Client: The target is triosephosphate isomerase: MTLSSTTPRPLIAGNWKMNGLSVALDEARAVAAALEAKPPAARVAIFPPATLLHRLSQAVEGAHLLTGGQDCHGKSSGAHTGDVSAEMVADAGGSLVICGHSERRTDHGETSAQVAGKAEAAAAAGLEPIVCVGETLETREAGQAVSFVVSQVRDSLPTSLAGKAFSVAYEPLWAIGTGRTASVDNIVEMHAAIRAELVSRFCEQGRTVLILYGGSVKPENAREILAAPEVGGALVGGASLKAKDFLAIIQAL

The starting nanobody is: QLQLVETGGGLVKPGGSLRLSCVVSGFSLSLFYMAWVRQAPGKELEWVSSIRRSSNRTHYEDSVKGRFTISTDNAKNTLYLQMSSLKPEDTAVYYCAKDQQPRNYINYWGQGTQVTVSS

Predicted complex (target, then binder):
């Protein structure tokens, strides 16, 4: 009989990034309809821009499709023009929120300390944060990929996440938008190192926290990647924008 | 620390009433779907009712419509189920739950409270 804790299923998360006008709701509806016809083993979520989150959440209410925010502010309210809080994401119908996505770390200078604050705010609001980590090509070629990513896990995950649902997404920055993909061996090595750090920090909970792969997942490679050890799901970018591609990835699990 | 604590169960005669309470800590219940689910002896878990206060949406399983009312007190972060016109088939352990989608993605449960409807 279920108690007050969660047992995570695999997660296939579609990050739409800066894409999605009103017509994109049709893609979300198509995904939701397909998942109703054949309920998935995984949890499935779409992360549209904040401007679409409420409408998308309403369009898929009651279906096997979750929604979430692409970011949240670390504060619950206040003079932060242009930002949205974790509570606003939840109010819009989101169940999850991405924190510290590589594009935000790179383009907006988000530090691991700021990401930790966002993850804490998300969990306090009852959302499930997906905390992103990943190394540059330069760091990997210097032989420092594992140590760098492990330090990001340590610094981006506050202890207040203990007992609350969260996931970690590994995004090798050199595999995002470059046409490169990490080998299965590289993914397994890094996910195992992330797992070790999660267990060190969160004990038994750390054994079951999902570690998602977030670099260049496509219909063509999803089965191999998702079958690999320590891959608890995927954080999918461009291949999540069209229902056909996203469903192919979901079905590869 | 996320906790869902149910109280208010007990023994009641057919036709009677009970009010179940669930005190929630660790998040604001008004922003999410909160649910009551139940499990009768030897039966599978059955969804009973859901509420999302922020959208003013409530949902009921057909057999309880008109007899049960789900509500919240946001100041106390407490979920309620007012049960009336109780029948022997309502006998079950009742659980308070956090639901990511109605009926589909329950991710936290309480310990449950026993409701017994008998002569």
């Amino acid at each position: 009989m279920t108690l007050s804790s969660t047992t995570p299923r695999p997660l296939i998360a579609g990050n739409w990034k800066m894409n999605g006008l009103s017509v994109a709701l049709d893609e979300a509806r198509a995904v939701a309809a397909a998942l109703e016809a054949k309920p998935p083993a995984a949890r499935v979520a779409i992360f549209p821009p904040a401007t679409l989150l409420h409408r998308l959440s309403q369009a898929v209410e009651g279906a096997h499709l979750l929604t979430g925010g692409q970011d949240c502010h670390g504060k619950s309210s206040g003079a932060h023009t242009g930002d949205v809080s974790a509570e606003m994401v939840a109010d819009a119908g989101g169940s999850l929120v991405i924190c510290g996505h590589s594009e935000r770390r790179t383009d907006h200078g988000e530090t691991s300390a700021q990401v930790a604050g966002k993850a804490e705010a998300a969990a306090a609001a009852g959302l499930e944060p997906i905390v992103c980590v990943g190394e540059t090509l330069e760091t990997r070629e210097a032989g420092q990929a594992v140590s760098f990513v492990v330090s990001q896990v340590r610094d981006s995950l506050p202890t207040s996440l203990a007992g609350k649902a969260f996931s970690v997404a590994y995004e090798p920055l050199w595999a995002i938008g470059t046409g490169r993909t990490a080998s299965v061996d590289n993914i397994v090595e890094m996910h195992a190192a992330i797992r070790a750090e999660l267990v060190s920090r969160f004990c038994e909970q750390g054994r079951t926290v999902l570690i998602l792969y977030g670099g260049s997942v496509k219909p063509e490679n999803a089965r191999e990647i998702l079958a690999a050890p320590e891959v608890g799901g995927a954080l999918v970018g461009g291949a999540s924008l069209k229902a056909k591609d996203f469903l192919a990835i979901i079905q590869a699990l | 620390q996320l906790q869902l604590v149910e109280t208010g169960g007990g023994l009641v005669k057919p036709g009677g009433s009970l009010r179940l309470s669930c005190v929630v800590s660790g998040f604001s219940l008004s922003l999410f779907y909160m649910a009551w689910v139940r499990q009768a002896p030897g039966k599978e878990l059955e969804w009973v009712s859901s509420i999302r206060r922020s959208s003013n949406r409530t949902h009921y399983e057909d057999s309880v419509k008109g007899r049960f009312t789900i509500s919240t007190d946001n100041a106390k972060n407490t979920l309620y189920l007012q049960m009336s016109s109780l029948k022997p088939e309502d006998t079950a352990v009742y659980y308070c739950a956090k639901d990511q989608q109605p009926r589909n993605y329950i991710n936290y449960w309480g310990q449950g409270t026993q409701v017994t409807v008998s002569s």

Where does it sit?

Consultant: Every structure and binding effect here comes from a computer prediction, with nothing measured. Numbering is sequential along each chain, without an antibody scheme. The binder's CDR3 follows the target loop from Glu61 to Leu65, while CDR1 and CDR2 meet the helix end at Ala90 and Asp91 and also reach Glu61. CDR1 additionally covers the target's Ala125 to Leu127.

Client: What does tyrosine in place of Gln101 do in CDR3?

Consultant: It gives a predicted loss. Glutamine rests against the target's Glu61 and hydrogen-bonds to the backbone of Gly62 and Leu65. The mutant cannot be placed reliably, so a poor fit for the ring is only an inference.

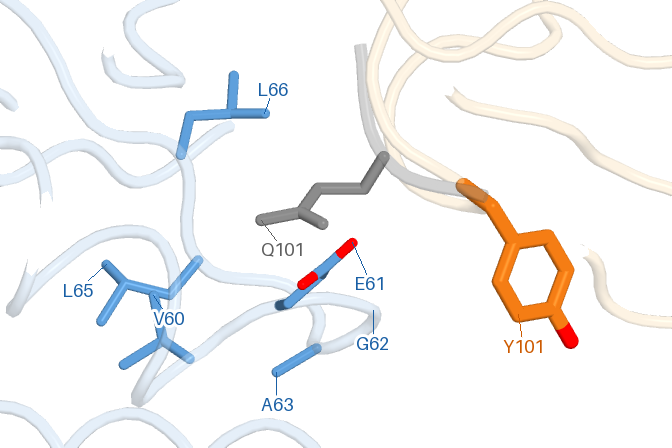
Tyrosine in place of Gln101 near Glu61, Gly62 and Leu65, with the old side chain gray, the new one orange and target residues blue. Here and below, any dashes link polar atoms that lie close in one sampled model; the text follows the consensus of the predictions, so the two can differ.

Client: And tryptophan in place of Tyr33, in CDR1?

Consultant: That is predicted to stabilize the complex, and it becomes the parent, the design carried forward. Tyrosine's hydrogen bond to the target's Glu61 goes, but tryptophan still lies against that residue. Binder Gln101 and Pro102 gain contacts with target Leu66 and Gly62, respectively, so the larger ring may help seat CDR3.

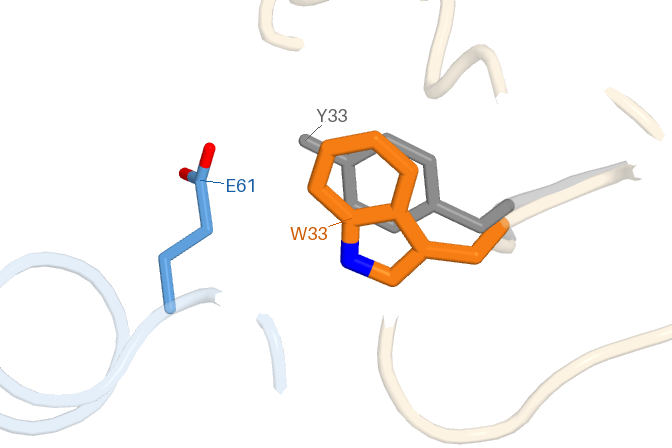
Tryptophan in place of Tyr33, beside target Glu61.

Client: What about tryptophan in place of Tyr105, in CDR3?

Consultant: The result is a predicted loss. Tyrosine nestles against the target's Arg9, Arg43, His64 and Leu66 and hydrogen-bonds to the His64 backbone. Tryptophan keeps all of this and also reaches Pro40 and Ala42, so the contacts do not explain the decline.

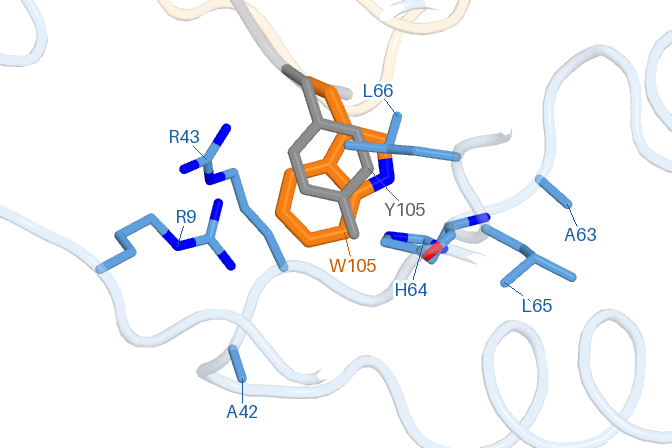
Tryptophan in place of Tyr105, among target Arg9, Arg43, His64 and Leu66.

Client: Next door, threonine in place of Asn104?

Consultant: Predicted stability is essentially unchanged, and the parent stays. Asparagine hydrogen-bonds to the target backbone at Gly62 and Ala63 and leans on His64, whereas threonine only grazes them. Other contacts come and go, and a new bond from binder Asp99 to target Ser95 may help compensate.

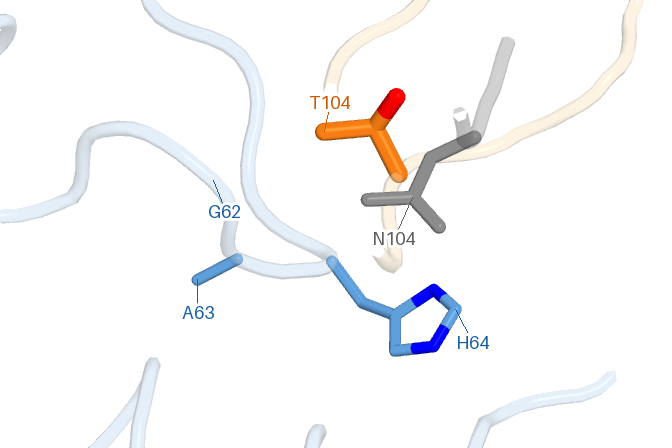
Threonine in place of Asn104, near target Gly62, Ala63 and His64.

Client: How does asparagine in place of Arg57 fare in CDR2?

Consultant: It is predicted to destabilize the complex. A salt bridge with the target's Glu61 becomes a hydrogen bond, and binder His59 and Gln101 lose contacts with that glutamate. Binder Arg53 gains a salt bridge to target Asp91, apparently too little to replace the positive charge beside Glu61.

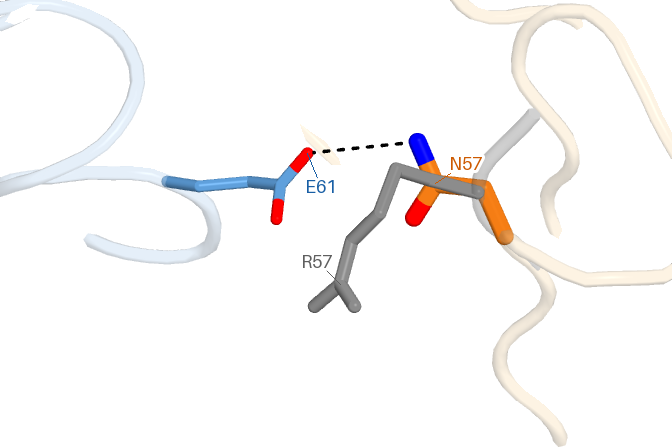
Asparagine in place of Arg57, beside target Glu61.

Client: And proline in place of Tyr105?

Consultant: A large predicted loss follows. Proline merely brushes the target's Arg9, giving up tyrosine's broad packing and its bond to the His64 backbone. Binder Asn104 also loses its bond to target Gly62. Proline lacks both an aromatic ring and a backbone NH, and either absence could matter.

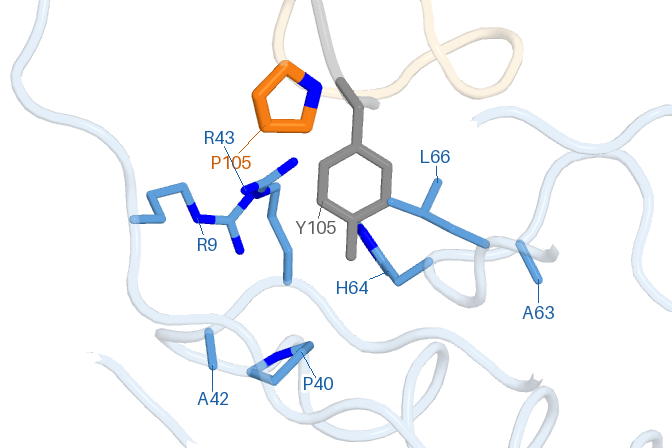
Proline in place of Tyr105, near target Arg9, Arg43, His64 and Leu66.

Client: What happens with glutamate in place of Arg57?

Consultant: This mutant is predicted to destabilize the complex greatly. No dependable pose emerges, but the substitution puts a negative charge where arginine pairs with the target's Glu61. Repulsion would fit a heavier penalty than neutral asparagine incurs.

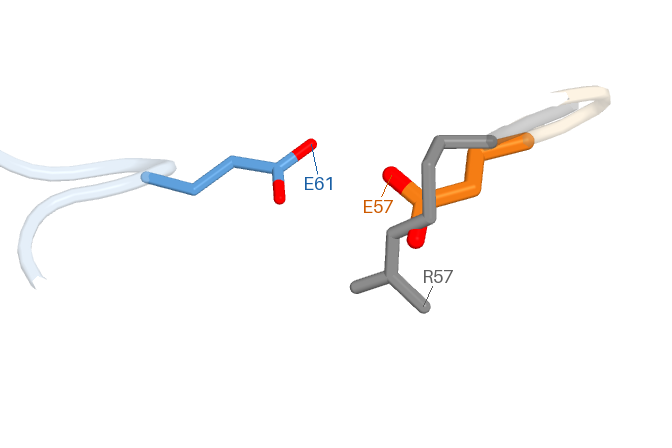
Glutamate in place of Arg57, with target Glu61.

Client: Phenylalanine in place of Pro102, in CDR3?

Consultant: That brings a predicted gain and becomes the parent. Both residues lie against the target's Gly62. Elsewhere, binder Phe27 now meets target Gly126 and the backbone of binder Gln100 bonds to target Ser95, although binder His59 loses its bond to Glu61. Removing proline's constraint may let the loop settle better.

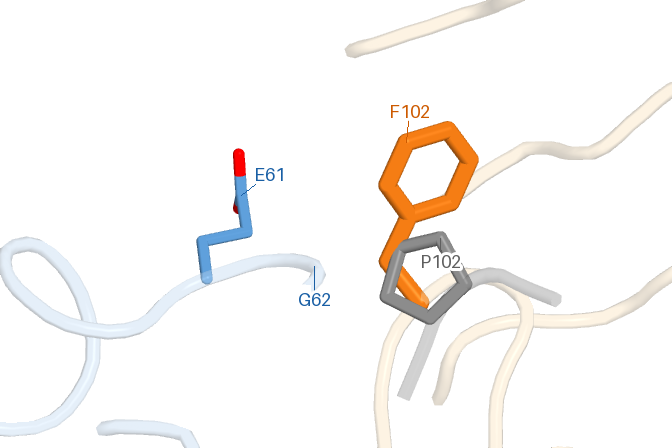
Phenylalanine in place of Pro102, beside target Glu61 and Gly62.

Client: And phenylalanine in place of Gln101?

Consultant: Here the predicted loss is large. The ring still touches the target's Glu61 and Gly62, but glutamine's hydrogen bonds to the backbone of Val60, Gly62 and Leu65 vanish. Neighbouring Gln100 also loses bonds to target Arg43 and Ser95. Together with the tyrosine result, this suggests the spot suits an amide better than a bulky ring.

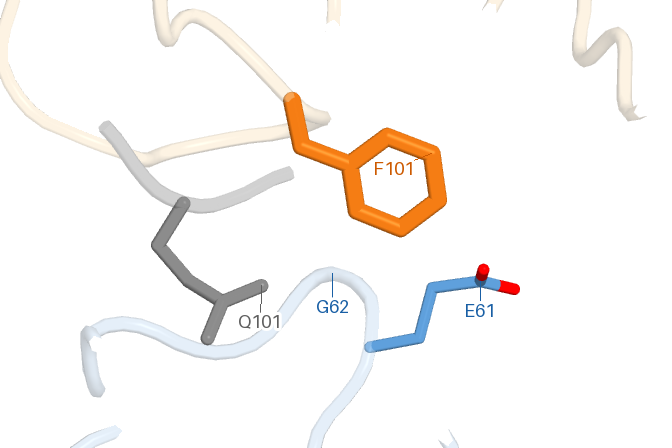
Phenylalanine in place of Gln101 near target Glu61 and Gly62, with the old binder laid onto the new pose.

Client: What about asparagine in place of Gln101?

Consultant: It is predicted to stabilize the complex and is carried forward. Asparagine keeps the bonds to the target backbone at Val60, Gly62 and Leu65 and adds Ala63, while still touching Glu61. Being one carbon shorter probably positions the amide better within this loop.

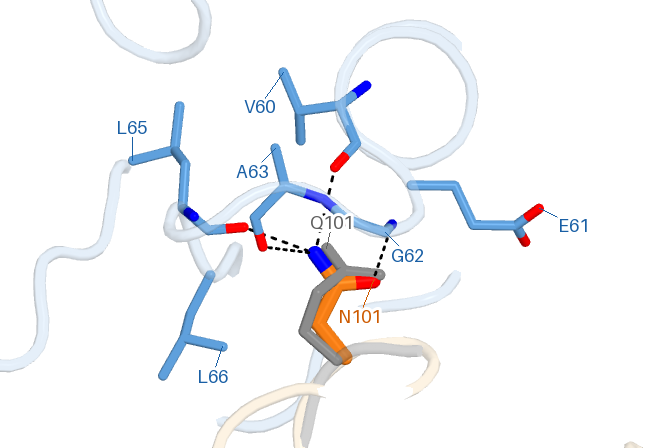
Asparagine in place of Gln101, among target Val60, Glu61, Gly62, Ala63 and Leu65.

Client: Also in CDR3, glycine in place of Arg103?

Consultant: That substitution carries a large predicted loss. Arginine touches the target's Met1, while glycine has no lasting partner. Binder Gln100 loses its bonds to target Arg43 and Ser95, though new bonds form further along CDR3. Glycine's flexibility may unsettle the loop, which could matter more than the lost Met1 contact.

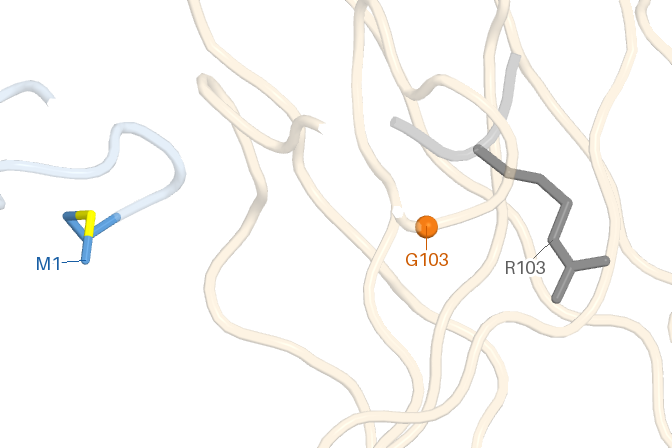
Glycine in place of Arg103, with target Met1.

Client: How about methionine in place of Phe27, in CDR1?

Consultant: It is predicted to destabilize the complex severely. Phenylalanine rests on the target's Gly126, but methionine finds no stable contact, and binder Leu2, Gln100 and Asn101 each lose an interaction. A flat ring plausibly covers glycine's exposed backbone and supports nearby loops better than a flexible chain.

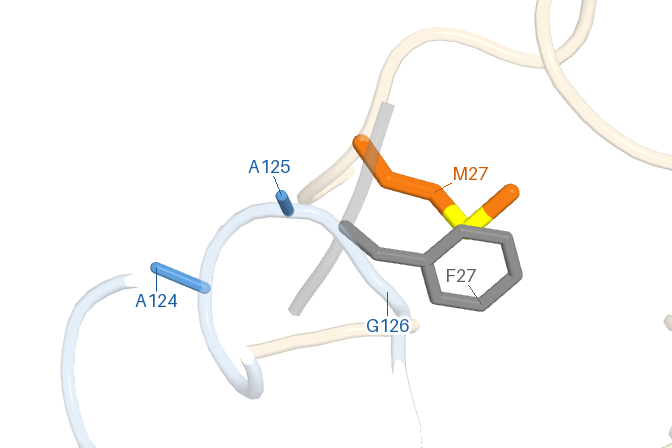
Methionine in place of Phe27, near target Ala124, Ala125 and Gly126.

Client: And arginine in place of Lys98, at the base of CDR3?

Consultant: The swap yields a predicted loss. Both residues hydrogen-bond to the target's Gly126 backbone, but binder Phe27 loses its contact there, and the backbone of binder Gln100 releases target Ser95. The charge is the same, so arginine's broader tip may be displacing its neighbours.

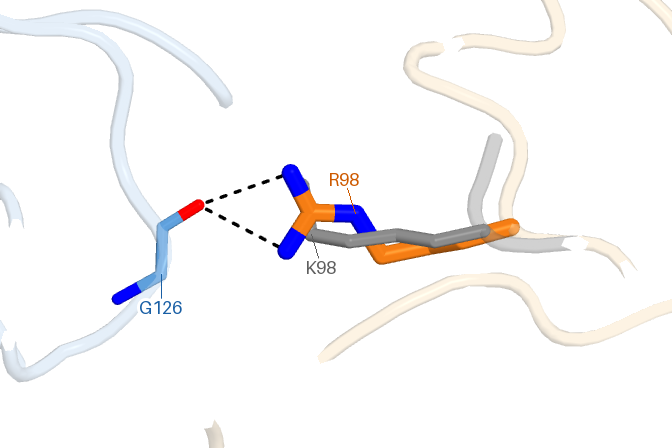
Arginine in place of Lys98, beside target Gly126.

Client: What does leucine in place of Arg52 do in CDR2?

Consultant: It produces a large predicted loss. Arginine hydrogen-bonds to the target backbone at Ala90 and Asp91, whereas leucine makes no persistent contact. Carbonyls exposed at a helix end generally welcome a positive hydrogen-bond donor, which probably explains why a hydrocarbon side chain serves poorly.

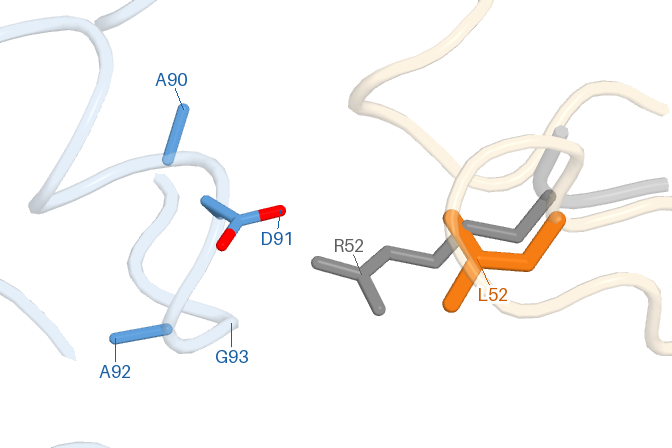
Leucine in place of Arg52, near target Ala90, Asp91, Ala92 and Gly93.

Client: And proline in place of Ser28, in CDR1?

Consultant: This is a predicted gain, and the mutant becomes the parent. Serine has no consistent partner on the target, while proline sits against Ala125. Its small nonpolar ring seems to suit alanine's methyl group and may also stiffen CDR1.

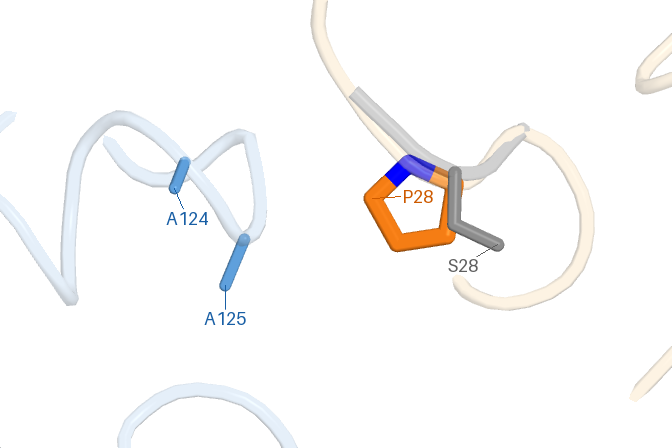
Proline in place of Ser28, beside target Ala124 and Ala125.

Client: Which design comes out best overall?

Consultant: The one combining Pro28, Trp33, Asn101 and Phe102. It shows a large predicted gain over the start, with a confidently modelled interface in which Trp33 also hydrogen-bonds to the target's Glu61.

Its sequence is: QLQLVETGGGLVKPGGSLRLSCVVSGFPLSLFWMAWVRQAPGKELEWVSSIRRSSNRTHYEDSVKGRFTISTDNAKNTLYLQMSSLKPEDTAVYYCAKDQNFRNYINYWGQGTQVTVSS

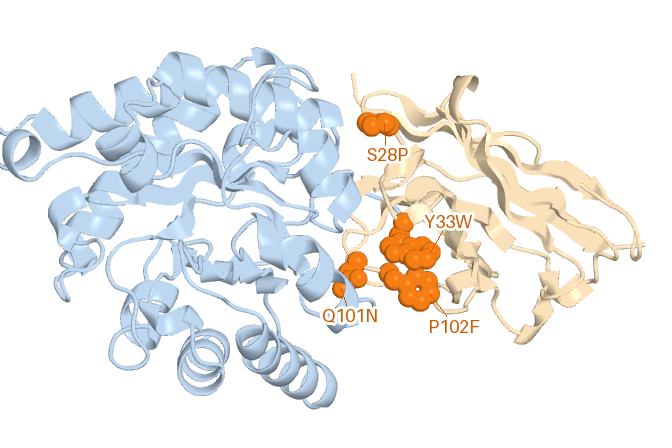
The whole final complex, with the target pale blue, the binder pale orange and side chains that differ from the start as orange spheres.

Client: So what does this target want from a binder?

Consultant: The predictions favor hydrogen-bond donors fitted to its exposed backbone: binder Asn101 in the stretch from Val60 to Leu65, Arg52 at Ala90 and Asp91, and Lys98 at Gly126. Beside the target's Glu61, they favor positive Arg57 and aromatic Trp33. For packing, they prefer binder Tyr105 against Arg43 and His64, Phe27 and Phe102 over target glycines, and Pro28 against Ala125. Binder position 104 tolerates threonine.

On the binder, they argue against aromatic rings at 101, losing the positive charge at 52 or 57, methionine at 27, glycine at 103 and proline at 105. Even larger relatives, arginine at 98 and tryptophan at 105, bring predicted losses, so similar chemistry or extra contact is not enough.